Researcher: How does an antibody grip a surface where acidic side chains sit among aromatic and aliphatic ones? That is the problem posed by this bacterial DUF2442 domain-containing protein.

The target sequence, possibly a single domain, is: MYWDVKVVRPQPDYTLYVELENGQKGLFDMKPYLDHGIFRELRDTAYFARVDILFGAVTWPNGQDVAPETLLAELKQPA

The starting antibody Fv is: VH: EVQLLESGGGLVQPGGSLRLSCAASGFTFSDYNMAWVRQAPGKGLEWVSLLTRKGDIAYYADSVKGRFTISRDNSKNTLFLQMNRLRVEDTAVYFCVRELHLLSGTPELWGRGTLVTVSS VL: DIQMTQSPSTLSASVGDRVTMTCRASQTILKSLAWYQQKPGKAPKLLIYQASNLESGIPSRFSGSGSGTEFTLTISSLQPDDVATYYCQQALGPRTFGLGTKVEIK

Modeller: All structures and binding changes here come from computation, with nothing measured. H: and L: mark the antibody's heavy and light chains, each numbered sequentially, and target residues have no prefix. Each variant is compared with the reference, the best design so far.

Researcher: Up, down or flat: binding after D to L at position H:56?

Modeller: Down, by prediction. The aspartate in CDR-H2 only grazes A73, yet with leucine the complex cannot be modelled reliably. So faint a contact doesn't explain the loss.

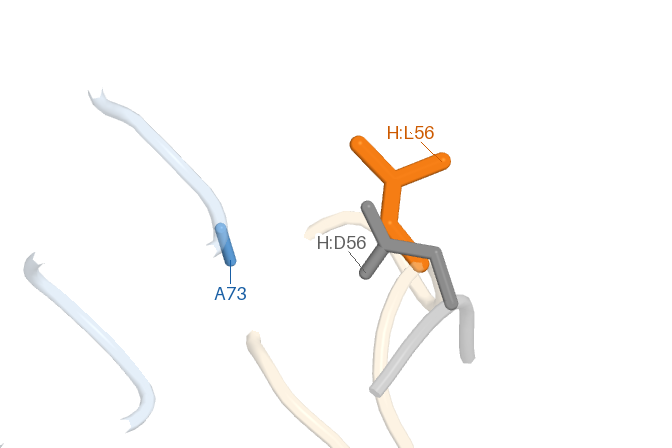
D to L at H:56 near target A73, with the old side chain gray, the new one orange and target residues blue. Here and below, any dashes link polar atoms that lie close in one sampled model; the description keeps to bonds found in a majority of the models.

Researcher: P to M at position L:94, good idea or bad?

Modeller: Bad; predicted binding drops. The proline in CDR-L3 rests against Y2, while the methionine variant finds no dependable fit. Proline's ring may hold the loop in shape.

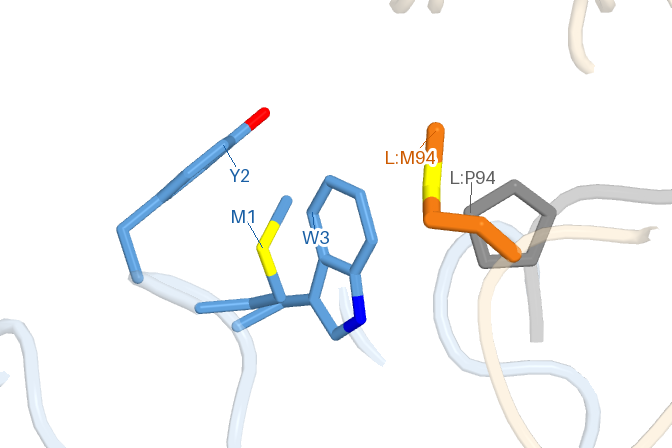
P to M at L:94, with target M1, Y2 and W3.

Researcher: Is L to I at position H:103, with R to H at position L:95, an upgrade or a downgrade?

Modeller: A predicted downgrade. The CDR-H3 leucine nestles among F28, Y33, F39 and V66, hydrogen-bonding backbone to backbone with A67, and the CDR-L3 arginine forms a salt bridge with E69. The variant's placement is uncertain, and either replacement could be responsible.

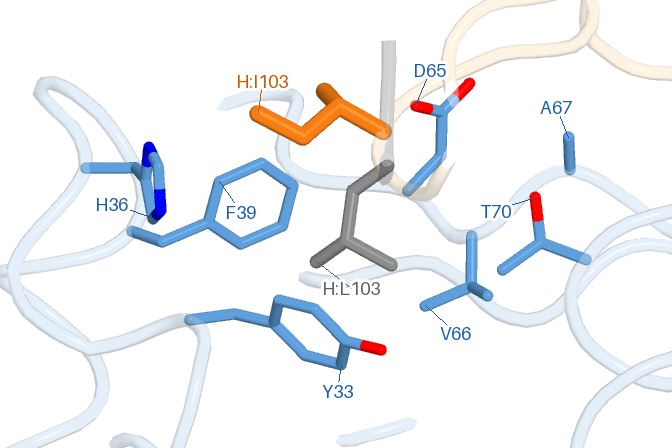
L to I at H:103, with target Y33, F39, V66 and A67.

Researcher: Which way does binding go after L to R at position H:50?

Modeller: Flat, as computed. This CDR-H2 position trades simple contact with E69 for a salt bridge, and H:E99's unfavorable approach to E69 disappears. The cost of stripping water from arginine may cancel the benefit. Leucine stays.

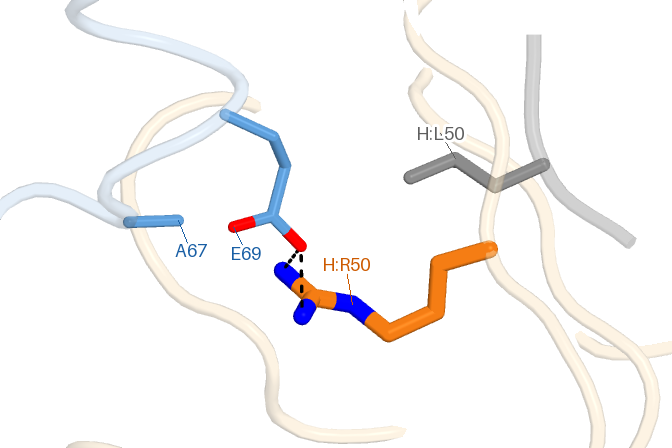
L to R at H:50, with target A67 and E69.

Researcher: Is L to I at position H:103 a good idea by itself?

Modeller: No, predicted binding falls. No trustworthy complex emerges, even with L:R95 intact. Isoleucine branches closer to the backbone, which may suit the aromatic pocket less well.

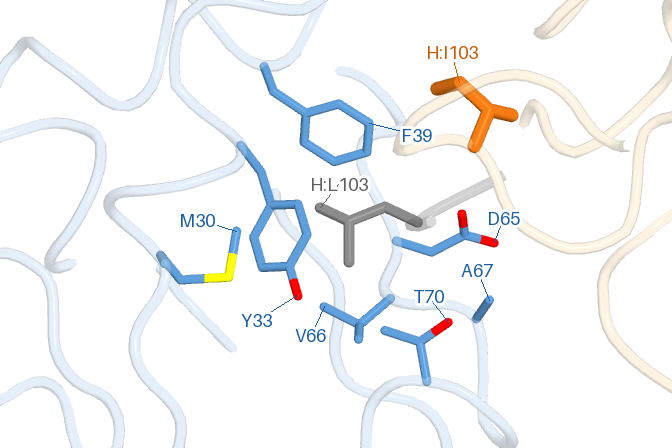
L to I at H:103, laid onto the earlier design's pose, with target Y33, F39 and V66.

Researcher: Upgrade or downgrade for K to R at position H:54?

Modeller: A computed downgrade. The CDR-H2 lysine just brushes E74, and arginine leaves the binding arrangement in doubt. The charge is unchanged, and the contacts offer no explanation.

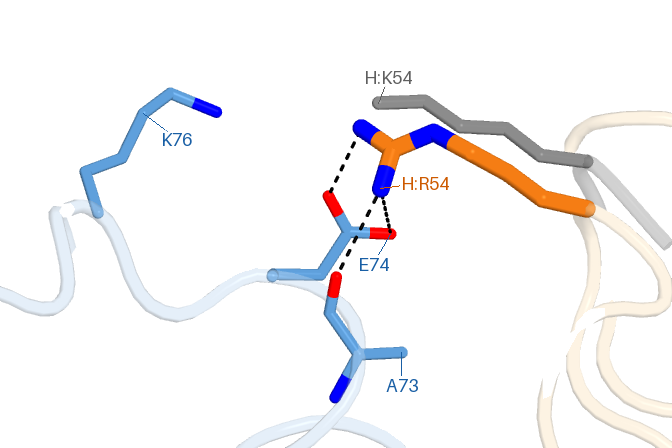
K to R at H:54, with target A73, E74 and K76.

Researcher: Up, down or flat after T to F at position H:52?

Modeller: Down, in the prediction. Threonine in CDR-H2 lies against E69 and A73 on a target helix. Phenylalanine gives no convincing complex, plausibly because its ring lacks room.

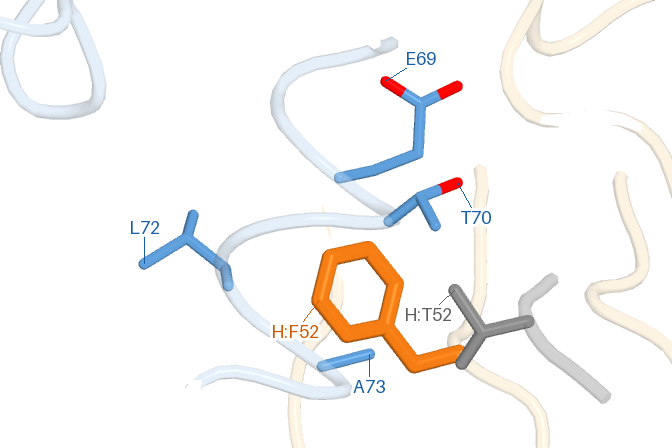
T to F at H:52, with target E69, T70, L72 and A73.

Researcher: Good idea or bad, G to R at position L:93?

Modeller: Good; predicted affinity rises. Glycine in CDR-L3 hardly reaches Y2, whereas arginine forms a salt bridge with D4 and lies against F55. Its long, charged side chain seems to serve both acid and ring. This becomes the reference.

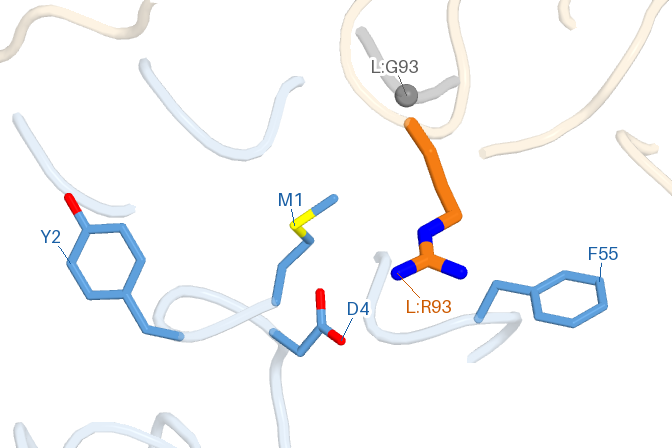
G to R at L:93, with target Y2, D4 and F55.

Researcher: Is S to I at position H:104 an upgrade or a downgrade?

Modeller: A modelled upgrade. Serine in CDR-H3 skims A67, but isoleucine settles against F39, probably extending the hydrophobic contact beside H:L103. H:H101 also gains contact with Y33, and L:P94 with W3. The reference now carries this replacement too.

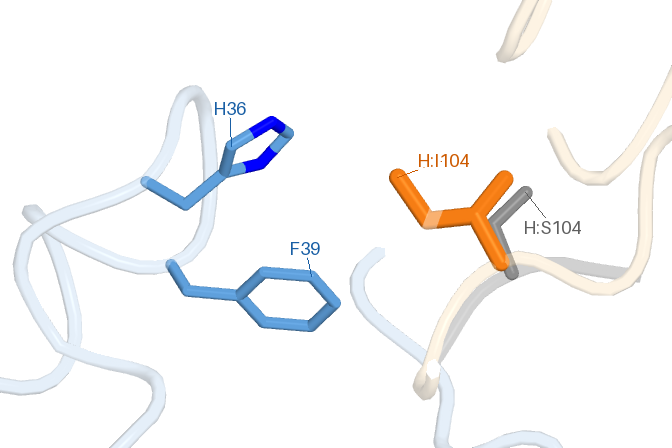
S to I at H:104, with target H36 and F39.

Researcher: And binding after R to L at position H:53 plus R to K at position L:93?

Modeller: Far down, by prediction. In CDR-H2, leucine gives up arginine's salt bridge with E74. At L:93, lysine keeps the D4 bridge and a hydrogen bond to F55's backbone but no longer nestles against that residue. Either loss could matter, so both arginines stay.

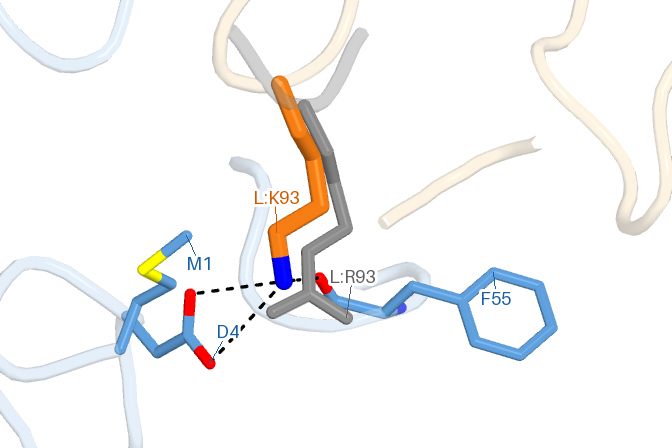
R to K at L:93, with target M1, D4 and F55.

Researcher: Is L to I at position H:103 a good idea on the current reference?

Modeller: No, computed binding drops. Isoleucine retains F28, Y33, F39 and the A67 hydrogen bond, exchanging T70 for V66. However, H:L102 loses Y33 and L:P94 loses W3, suggesting that the different branching unsettles other contacts.

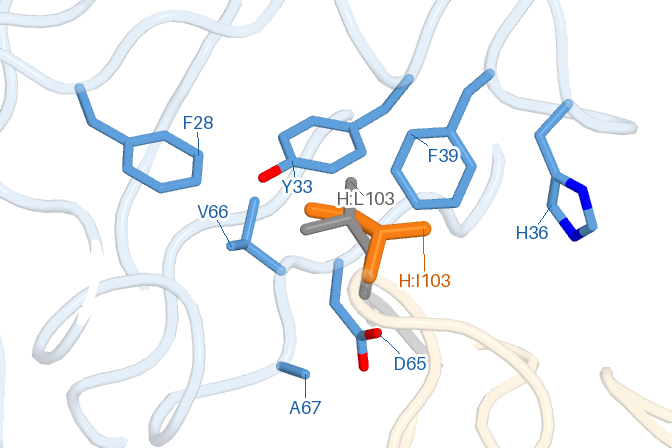
L to I at H:103, with target F28, Y33, F39 and V66.

Researcher: Upgrade or downgrade for T to S at position H:52 with I to V at position H:57?

Modeller: A predicted upgrade, and the new reference. Serine eases away from E69 and A73, while valine, also in CDR-H2, keeps isoleucine's contacts with L72 and A73. H:N33 gains E69, and H:H101 loses Y33. Less bulk may let the helix sit better, though neither replacement can be credited alone.

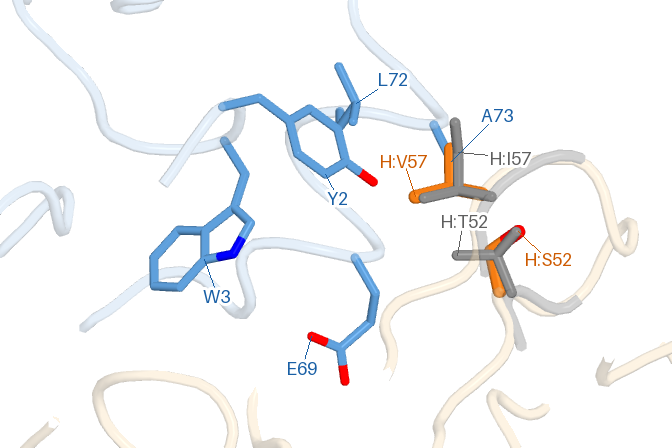
T to S at H:52 and I to V at H:57, with target E69, L72 and A73.

Researcher: Up, down or flat after E to R at position H:99?

Modeller: Sharply down, as modelled. In CDR-H3, a like-charge approach to E69 becomes a salt bridge, which looks attractive. But L:L92 loses A57 and L:P94 loses W3. With L:R95 already paired to E69, another arginine may crowd the site and shift the light chain.

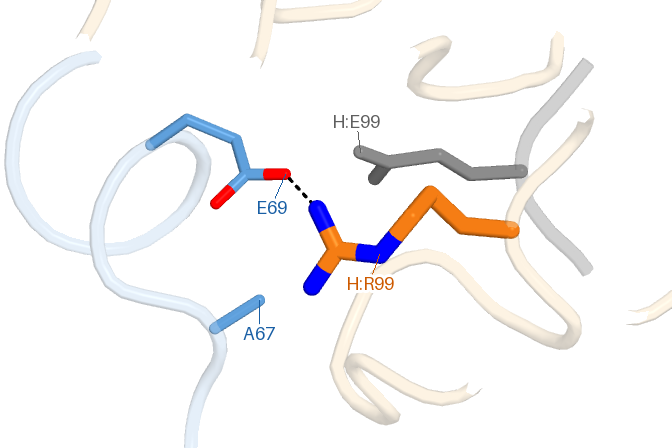
E to R at H:99, with target A67 and E69.

Researcher: L to K at position L:92, good idea or bad?

Modeller: Bad; predicted binding falls steeply. The CDR-L3 leucine covers L54, A57 and D65. Lysine instead hydrogen-bonds to T59 and forms a salt bridge with D65, which apparently cannot repay the lost hydrophobic contact.

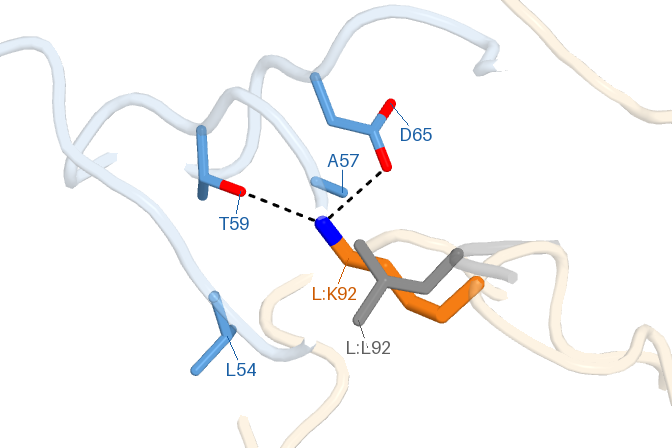
L to K at L:92, with target L54, A57, T59 and D65.

Researcher: Is Y to F at position H:59 an upgrade or a downgrade?

Modeller: Neither; a sideways move in the prediction. This CDR-H2 ring keeps W3, P68 and E69, exchanges Y2 for L72, and loses its hydrogen bond to P68's backbone. The hydroxyl seems dispensable, but the reference keeps tyrosine.

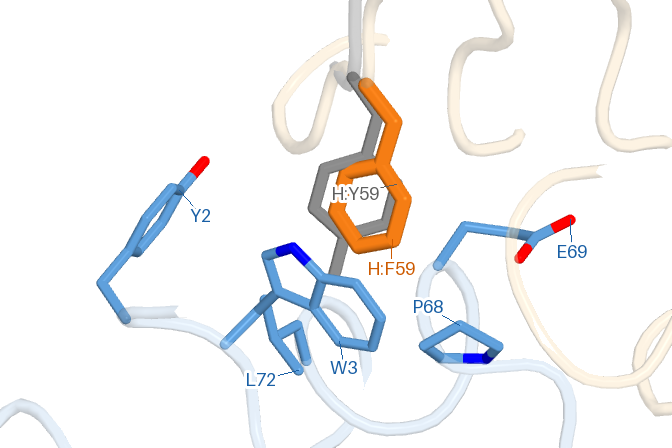
Y to F at H:59, with target Y2, W3, P68, E69 and L72.

Researcher: Where does binding go after L to F at position L:30?

Modeller: Down, as computed. Leucine in CDR-L1 touches L54, T59 and G63, while phenylalanine keeps only the first two. A flat ring may follow this surface less closely.

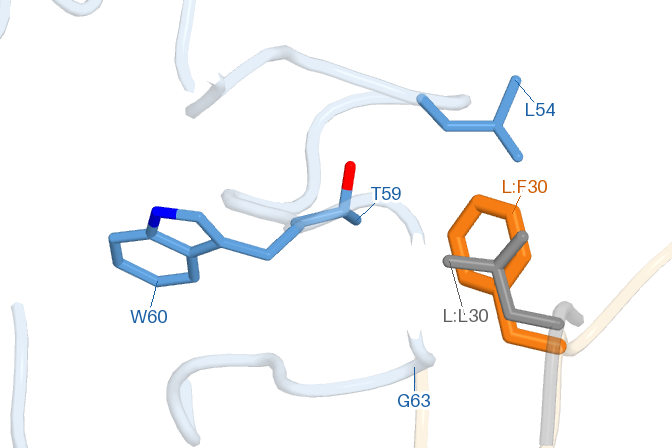
L to F at L:30, with target L54, T59, W60 and G63.

Researcher: Which design comes out best?

Modeller: The one carrying L:R93, H:I104, H:S52 and H:V57. It is predicted to bind far better than the start, with a confidently modelled interface.

Its sequence is: VH: EVQLLESGGGLVQPGGSLRLSCAASGFTFSDYNMAWVRQAPGKGLEWVSLLSRKGDVAYYADSVKGRFTISRDNSKNTLFLQMNRLRVEDTAVYFCVRELHLLIGTPELWGRGTLVTVSS VL: DIQMTQSPSTLSASVGDRVTMTCRASQTILKSLAWYQQKPGKAPKLLIYQASNLESGIPSRFSGSGSGTEFTLTISSLQPDDVATYYCQQALRPRTFGLGTKVEIK

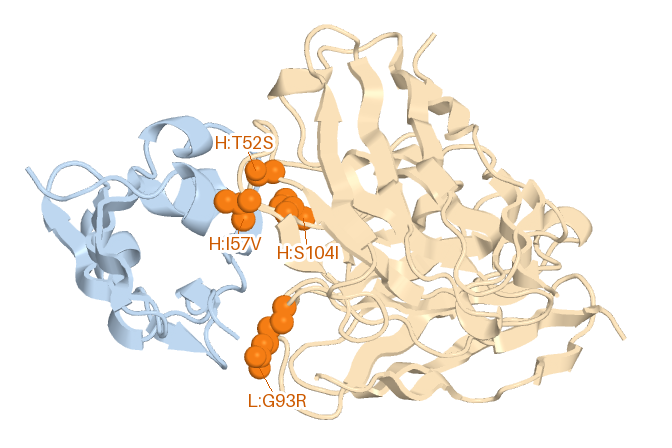
The final complex, with the target pale blue, the antibody pale orange and the changed side chains as orange spheres.

Researcher: So what does this target want from a binder?

Modeller: The predictions favor hydrophobic cover with selectively placed charges. Leucine at H:103 fills the F28, Y33 and F39 pocket, with isoleucine at H:104 alongside. Leucines at L:30 and L:92 cover the L54 patch, and proline at L:94 and an aromatic ring at H:59 meet W3 and P68. Small side chains at H:52 and H:57, taken together, suit the helix around A73. Arginines at L:93, L:95 and H:53 pair with D4, E69 and E74.

They disfavor isoleucine at H:103, phenylalanine at H:52 or L:30, and replacements even at the lightly touching H:54 and H:56. Above all, avoid assuming that any salt bridge helps: an extra arginine facing E69 is predicted to be neutral or very costly, and a lysine facing D65 is a poor trade for leucine.